Mutations of a nanobody modelled against a Clostridium CARDB domain-containing protein

The target is a CARDB domain-containing protein from Clostridium.

Target sequence: MYVIPQVLPTIFVVNKSDQDLEDIFITIEDYRAKDPKIKKIKCGDTKTISIYNRGYAGTKALYLYHYDKNNVKHQYIIYDQMTAGYCNNIRVLITSVDKTGSLHFSVTLDYDNTRTH

Starting nanobody (VHH) binder: DVQLVESGGGLVNPGGSLRLSCAASGRTISNAAVGWFRQAPGKEREFVVAIARSTPFPDAVSLEGRFTISRDNAKNTVYLQINSLRPEDTAVYYCASSEPGETGSLRAPGFYDYWGQGTLVTVSS

In silico complex, binder last:
Amino acid sequence: MYVIPQVLPTIFVVNKSDQDLEDIFITIEDYRAKDPKIKKIKCGDTKTISIYNRGYAGTKALYLYHYDKNNVKHQYIIYDQMTAGYCNNIRVLITSVDKTGSLHFSVTLDYDNTRTH
Amino acid sequence: DVQLVESGGGLVNPGGSLRLSCAASGRTISNAAVGWFRQAPGKEREFVVAIARSTPFPDAVSLEGRFTISRDNAKNTVYLQINSLRPEDTAVYYCASSEPGETGSLRAPGFYDYWGQGTLVTVSS
């Protein structure tokens, strides 16, 4: 094992739906840079992405968003209690896309069952 | 438990404005997502706009700049400013809040745990 734990959170987006997903964005509340984007996640694939989460007090919400075929924005809270410097993995398991274009998903974290807010 | 009470509805002429209020009691909603939904006669309830913490999430309807959400944490209250009202905006407007820490779709009614009883907005034709 080498030297330093990761310093930014890694978001794993796991596509267990029956269709390819395109243009999946990640952002944090009041983010002041270009939102990170995953261009494509094929059916059955997993993609990873990171986001800068420092320079603020308290907690902020982490969002995932995309646009459906009618260009309607769909937004999701995937982690609501992100402190500055949080760096553990966040796993978003997408299980289906419903007929309105909304994603159905669950979220798990890569640390023990204790949380600090 | 959270109790939400909407107010500010009424009869208004086309082109007018209203500010709806959603006052929360029981506990603070400062860390909760709050959404506004509306239900017109004969139609299903539809998403209008939400705010999570300080970040608004407008729908396509609000992309015309007519619907603005804001939050005043000191008063434990969320507001919906509706400008340039049109007859098709006639509906009962509901506010809803989530438990803090919940994940899910801000557009989905099932994401929200607490609902107000609604306030009627009527835009005369």

All structures and outcomes described here are computational predictions, assessed at the binding interface, rather than measurements.

(1) R107Y replaces binder Arg107 in CDR3, which rests against target His74 (each chain is numbered sequentially). Applied to the starting design, the first parent, it is predicted to disfavor binding and is not kept. Tyr107 contacts target His74 and Gln75, but binder Leu106 loses its backbone hydrogen bond with Gln75, and binder Phe111 leaves target Ile77. New contacts in and near CDR2 apparently do not compensate.

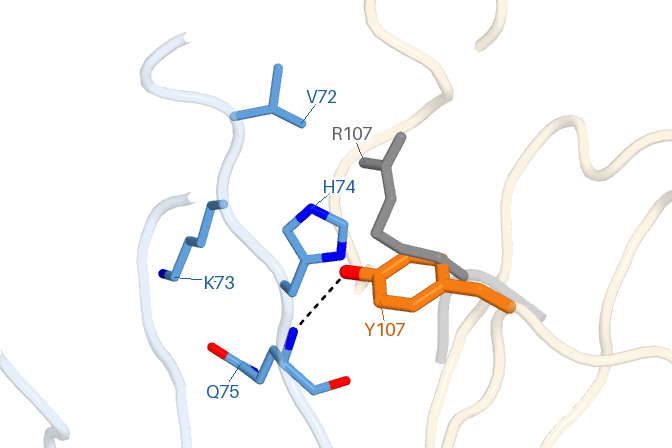
R107Y beside target Val72, Lys73, His74 and Gln75, with the old side chain in gray, the new one in orange and target residues in blue. These views use one predicted model apiece and draw its polar contacts as dashes; some don't hold up in repeat predictions, and the text doesn't count them.

(2) P100F and G104S alter CDR3, where Pro100 grazes target Asp80 and Gly104 shares a backbone hydrogen bond with target Ile77. The pair is notable for greatly impairing predicted binding. No reliable binding pose emerges. A side chain at binder position 104 may crowd the backbone pairing, although the two mutations are not separated.

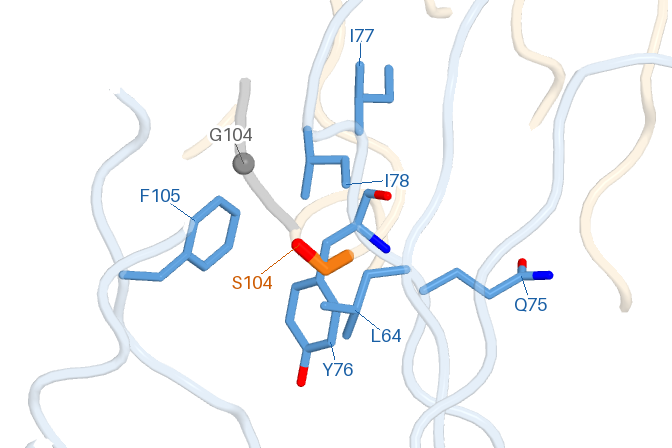
G104S, overlaid on the parent's pose, near target Tyr76, Ile77, Ile78 and Phe105.

(3) A52N and E102R change binder Ala52 in CDR2, which touches target Tyr63 and hydrogen-bonds to it through the backbone, and Glu102 in CDR3, which only brushes target Ile77 and Asp80. In this variant, predicted recognition of the target is better, and it becomes the parent. Asn52 hydrogen-bonds to Tyr63 and reaches Ile77, while Arg102 stays peripheral. Binder Arg53 gains a salt bridge with target Glu29, though binder Leu106, Arg107 and Phe111 lose contacts. Either the reach of asparagine or the charge reversal near Asp80 could be responsible.

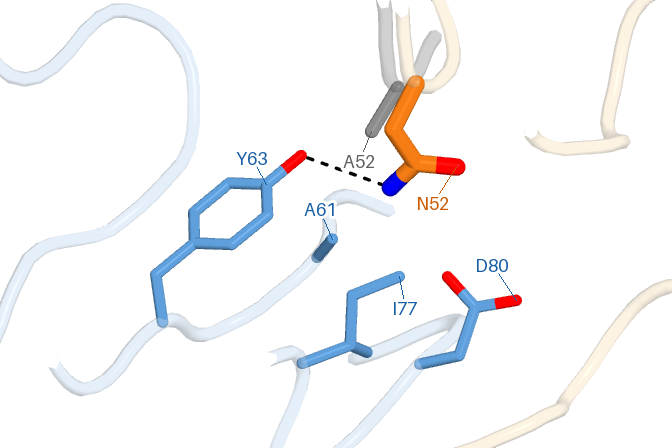
A52N with target Ala61, Tyr63, Ile77 and Asp80.

(4) N52Y and R107T replace binder Asn52, which contacts target Tyr63 and Ile77, and binder Arg107, now only skimming target Val72, Lys73 and His74. Together they are predicted to make the nanobody bind far worse. Tyr52 lies against target Ala61, Ile77 and Asp80 and hydrogen-bonds to Asp80 instead of Tyr63, while Thr107 makes no stable contact. Binder Arg53 loses its salt bridge with Asp80, possibly displaced by the ring, but neither mutation is tested alone.

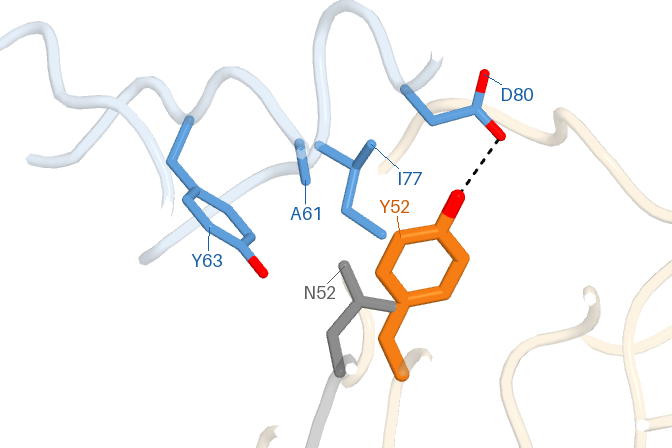
N52Y with target Ala61, Tyr63, Ile77 and Asp80.

(5) D113A removes a carboxylate from CDR3 at Asp113, which has no persistent contact with the target. Computed affinity after the mutation is improved, and the variant becomes the parent. Ala113 is equally detached, yet binder Leu106 regains its backbone hydrogen bond with target Gln75, and binder Arg107 again meets target His74. The effect is presumably indirect, through loop conformation or overall charge.

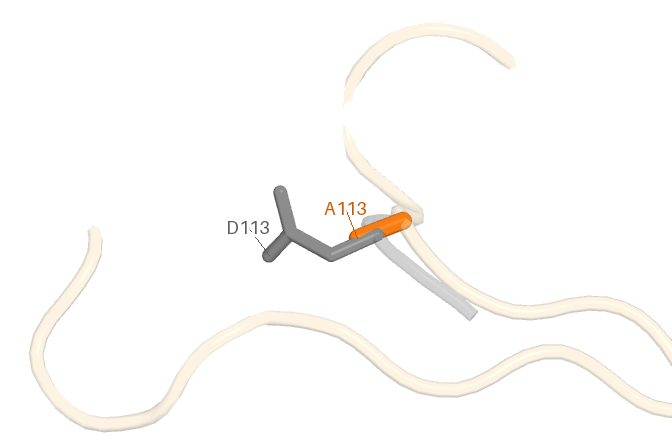
D113A, with no target residue close enough to be drawn.

(6) L106I changes Leu106 in CDR3, which lies against target Gln75 and Ile77 and pairs with the Gln75 backbone. Applied to the parent, it disfavors modelled binding. Ile106 scarcely reaches either residue and binder Arg107 leaves target His74, although binder Asn52 gains a hydrogen bond to target Asp80. Since both side chains are hydrophobic, shape probably matters: isoleucine branches closer to the backbone.

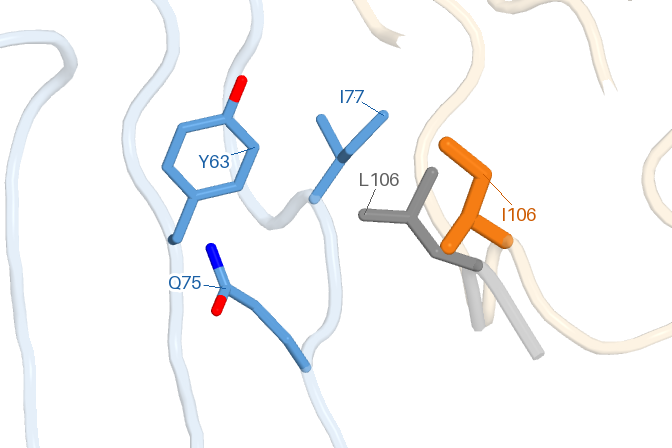
L106I with target Tyr63, Gln75 and Ile77.

(7) N31L and L106G replace Asn31 in CDR1, marginally in contact with target Asp80, and binder Leu106, the partner of target Gln75 and Ile77. The combination merits attention because it is predicted to impair binding severely. The nanobody cannot be placed with confidence. Lost leucine packing and a more flexible loop are plausible causes, but N31L may contribute.

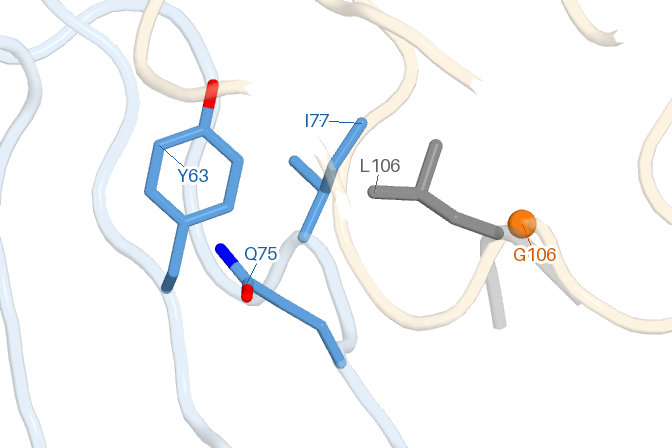
L106G, overlaid on the parent's pose, near target Tyr63, Gln75 and Ile77.

(8) P58H replaces Pro58 in CDR2, which makes no lasting contact with the target. In this variant, computed recognition is poorer. His58 does not engage the target either, and binder Gly101 loses its backbone hydrogen bond to target Asp80. Local contacts do not explain the result; proline may help hold CDR2 in shape.

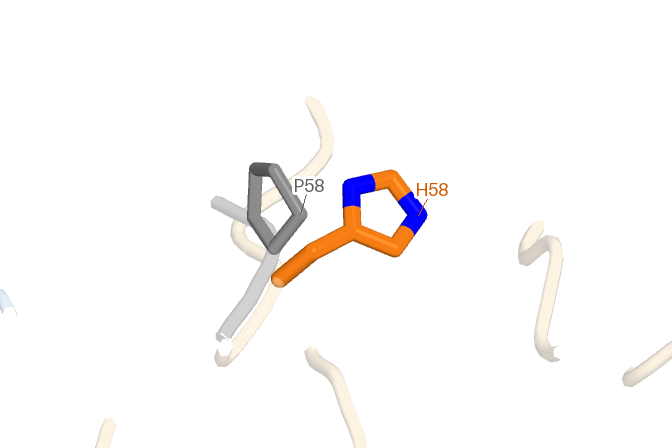
P58H, with no target residue close enough to be drawn.

(9) G104T adds a branched side chain at binder Gly104, whose backbone pairs with that of target Ile77. This mutation alone is predicted to make the nanobody bind far worse. No credible complex is obtained. Glycine probably lets CDR3 approach the target strand more closely, or bend more sharply, than threonine allows.

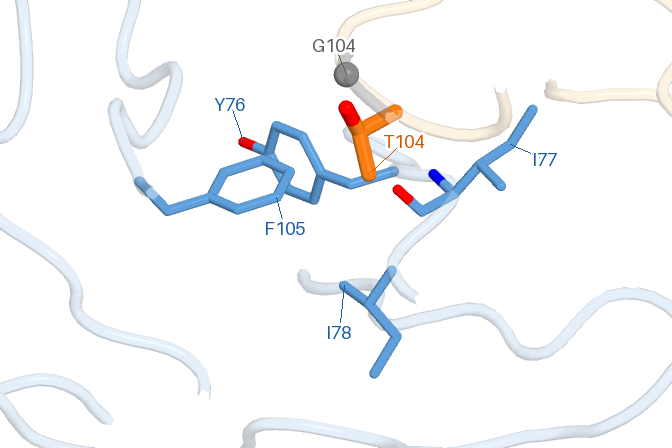
G104T, overlaid on the parent's pose, near target Tyr76, Ile77, Ile78 and Phe105.

(10) G101D and F111R introduce charges into CDR3, where the Gly101 backbone hydrogen-bonds to target Asp80 and Phe111 lightly touches target Ile77. Predicted affinity after these mutations is sharply reduced. The binding pose is uncertain. Repulsion between Asp101 and Asp80 is possible, as is a poor match between arginine and the nonpolar Ile77, and this variant cannot distinguish them.

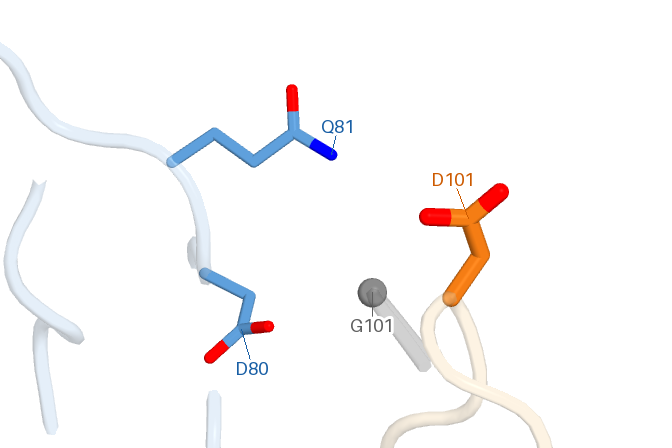
G101D, overlaid on the parent's pose, near target Asp80 and Gln81.

(11) S105K puts a long, positively charged side chain in place of CDR3 Ser105, which sits against target Tyr76. Applied to the parent, it strongly disfavors predicted binding. Without a dependable pose, no new contacts can be assigned. The charge or length of lysine may be unsuited to the surface around target His74 and Tyr76.

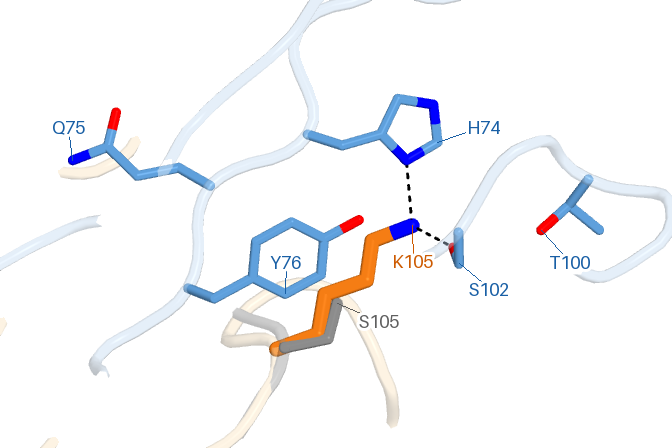
S105K with target His74, Gln75, Tyr76, Thr100 and Ser102.

(12) G104D and F111G alter two binder neighbors of target Ile77: Gly104, which bonds to its backbone, and Phe111, which grazes it. The pair is of interest because it greatly impairs modelled binding. No trustworthy pose results. Removing the aromatic ring may contribute, but the outcome agrees with variants 2 and 9 in suggesting that binder position 104 needs glycine.

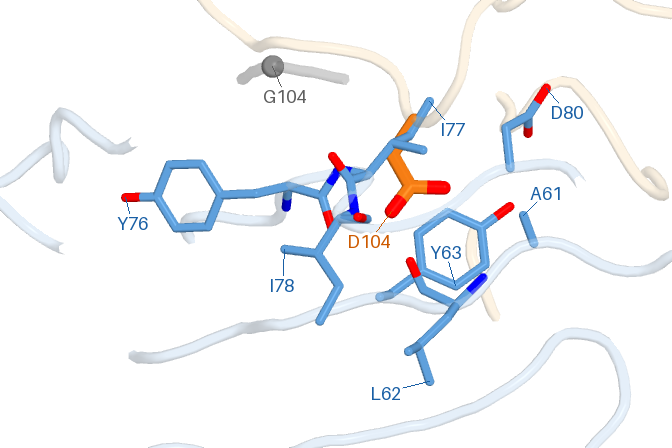
G104D, overlaid on the parent's pose, near target Tyr63, Tyr76, Ile77, Ile78 and Asp80.

(13) R107L replaces binder Arg107, which in this parent leans on target His74 and hydrogen-bonds to the backbone of target Lys73. In this variant, recognition of the target is predicted to be poorer. Leu107 keeps the His74 contact, but its side chain cannot donate a hydrogen bond. The polar end of arginine therefore seems to supply something that packing alone does not.

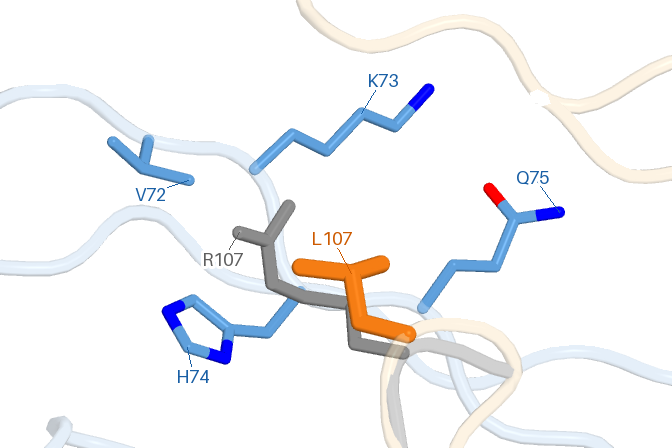
R107L with target Val72, Lys73, His74 and Gln75.

(14) T103S and L106A shorten two CDR3 side chains: Thr103, which contacts target Ile77 and Ile78, and Leu106, which contacts target Gln75 and Ile77. They are predicted to make the nanobody bind worse. Ser103 touches target Ile78 and Val107, whereas Ala106 has no stable contact. Binder Gly101 and Arg107 also lose interactions, while binder Asn52 and Phe57 gain some. Loss of the leucine is a cause consistent with variants 6 and 7, though it is not isolated here.

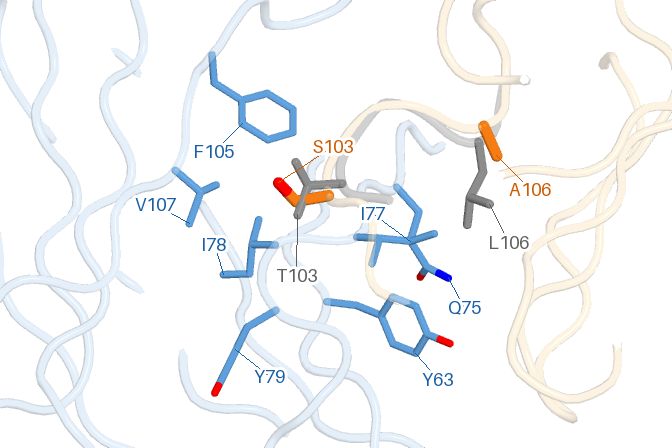
T103S and L106A with target Gln75, Ile77, Ile78, Phe105 and Val107.

(15) R107Y is now made in the current parent, where binder Arg107 engages target His74 and the backbone of target Lys73. Computed affinity after the mutation is greatly reduced. Tyr107 only skims target Lys73, His74 and Gln75, and binder Asp59 gains a salt bridge with Lys73. As in variant 1, binder Leu106 loses its backbone bond with Gln75, suggesting that the ring disturbs the adjacent strand pairing.

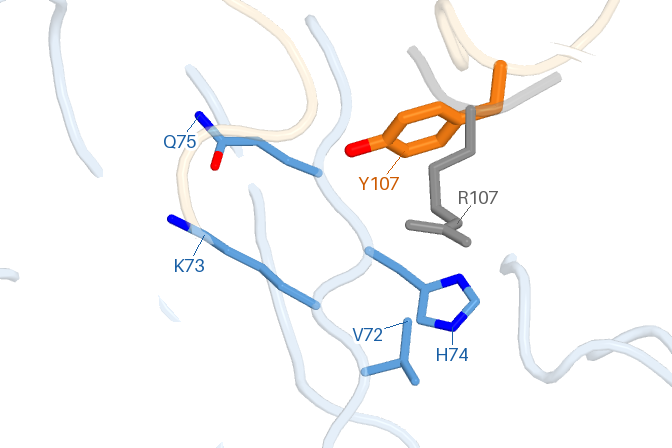
R107Y with target Val72, Lys73, His74 and Gln75.

(16) S105E places a carboxylate at binder Ser105, which rests on target Tyr76. Applied to the parent, it favors predicted binding and is kept. Glu105 lies against target His74 and Tyr76 and hydrogen-bonds to target His74 and Ser102. Binder Thr103 additionally reaches target Phe105 and Val107, and binder Asp59 forms a salt bridge with target Lys73, while binder Arg107 gives up its His74 contact. The contrast with lysine suggests that this site accommodates a longer side chain if it is acidic or accepts hydrogen bonds.

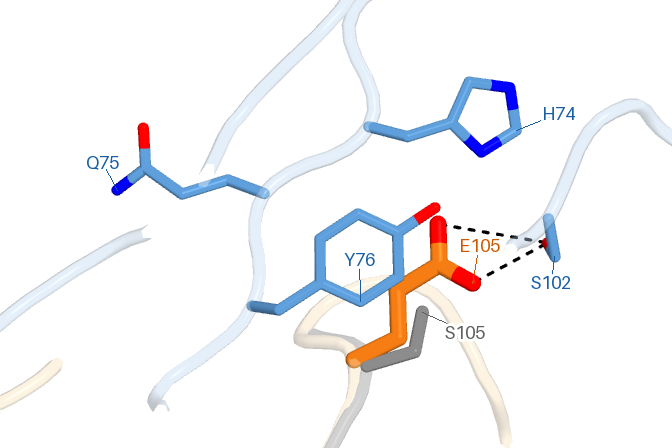
S105E with target His74, Gln75, Tyr76 and Ser102.

Variant 16 is the best design overall and carries A52N, E102R, S105E and D113A. It is predicted to bind far better than the starting nanobody, and its interface is modelled with confidence.

Final sequence: DVQLVESGGGLVNPGGSLRLSCAASGRTISNAAVGWFRQAPGKEREFVVAINRSTPFPDAVSLEGRFTISRDNAKNTVYLQINSLRPEDTAVYYCASSEPGRTGELRAPGFYAYWGQGTLVTVSS

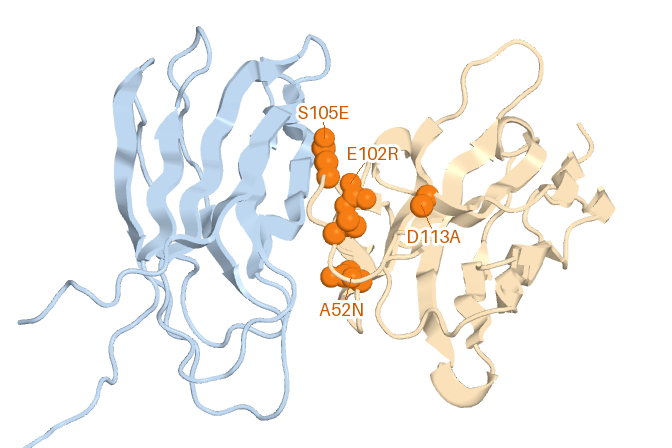
The whole final complex, with the target in pale blue, the binder in pale orange and side chains that differ from the start as orange spheres.

Against this target, the predictions favor a CDR3 that runs along the strand containing target Lys73 to Ile78, with binder positions 104 and 106 making backbone hydrogen bonds to target Ile77 and Gln75. In the binder, they favor glycine at 104, glutamate at 105 to bond with target His74 and Ser102, leucine at 106 to cover Gln75 and Ile77, and arginine at 107 to reach the Lys73 backbone. Binder Thr103 and Phe111 add nonpolar contact around Ile77, although neither is varied alone.

CDR2 supplies a more polar patch. Binder Asn52 bonds to target Tyr63, binder Arg53 to target Thr59 and Asp80, binder Ser54 to target Glu29 and binder Asp59 to target Lys73, while binder Phe57 lies across target Lys73 and Gln75. Of these binder positions only 52 is varied, and its asparagine is favored jointly with Arg102. Away from direct contact, the predictions prefer binder Pro58 and Ala113.

The binder changes they disfavor are a side chain at 104, lysine at 105, isoleucine at 106, and leucine or tyrosine at 107. Tyrosine at 52, aspartate at 101 and truncation at 106 also appear best avoided, on the weaker evidence of paired mutations.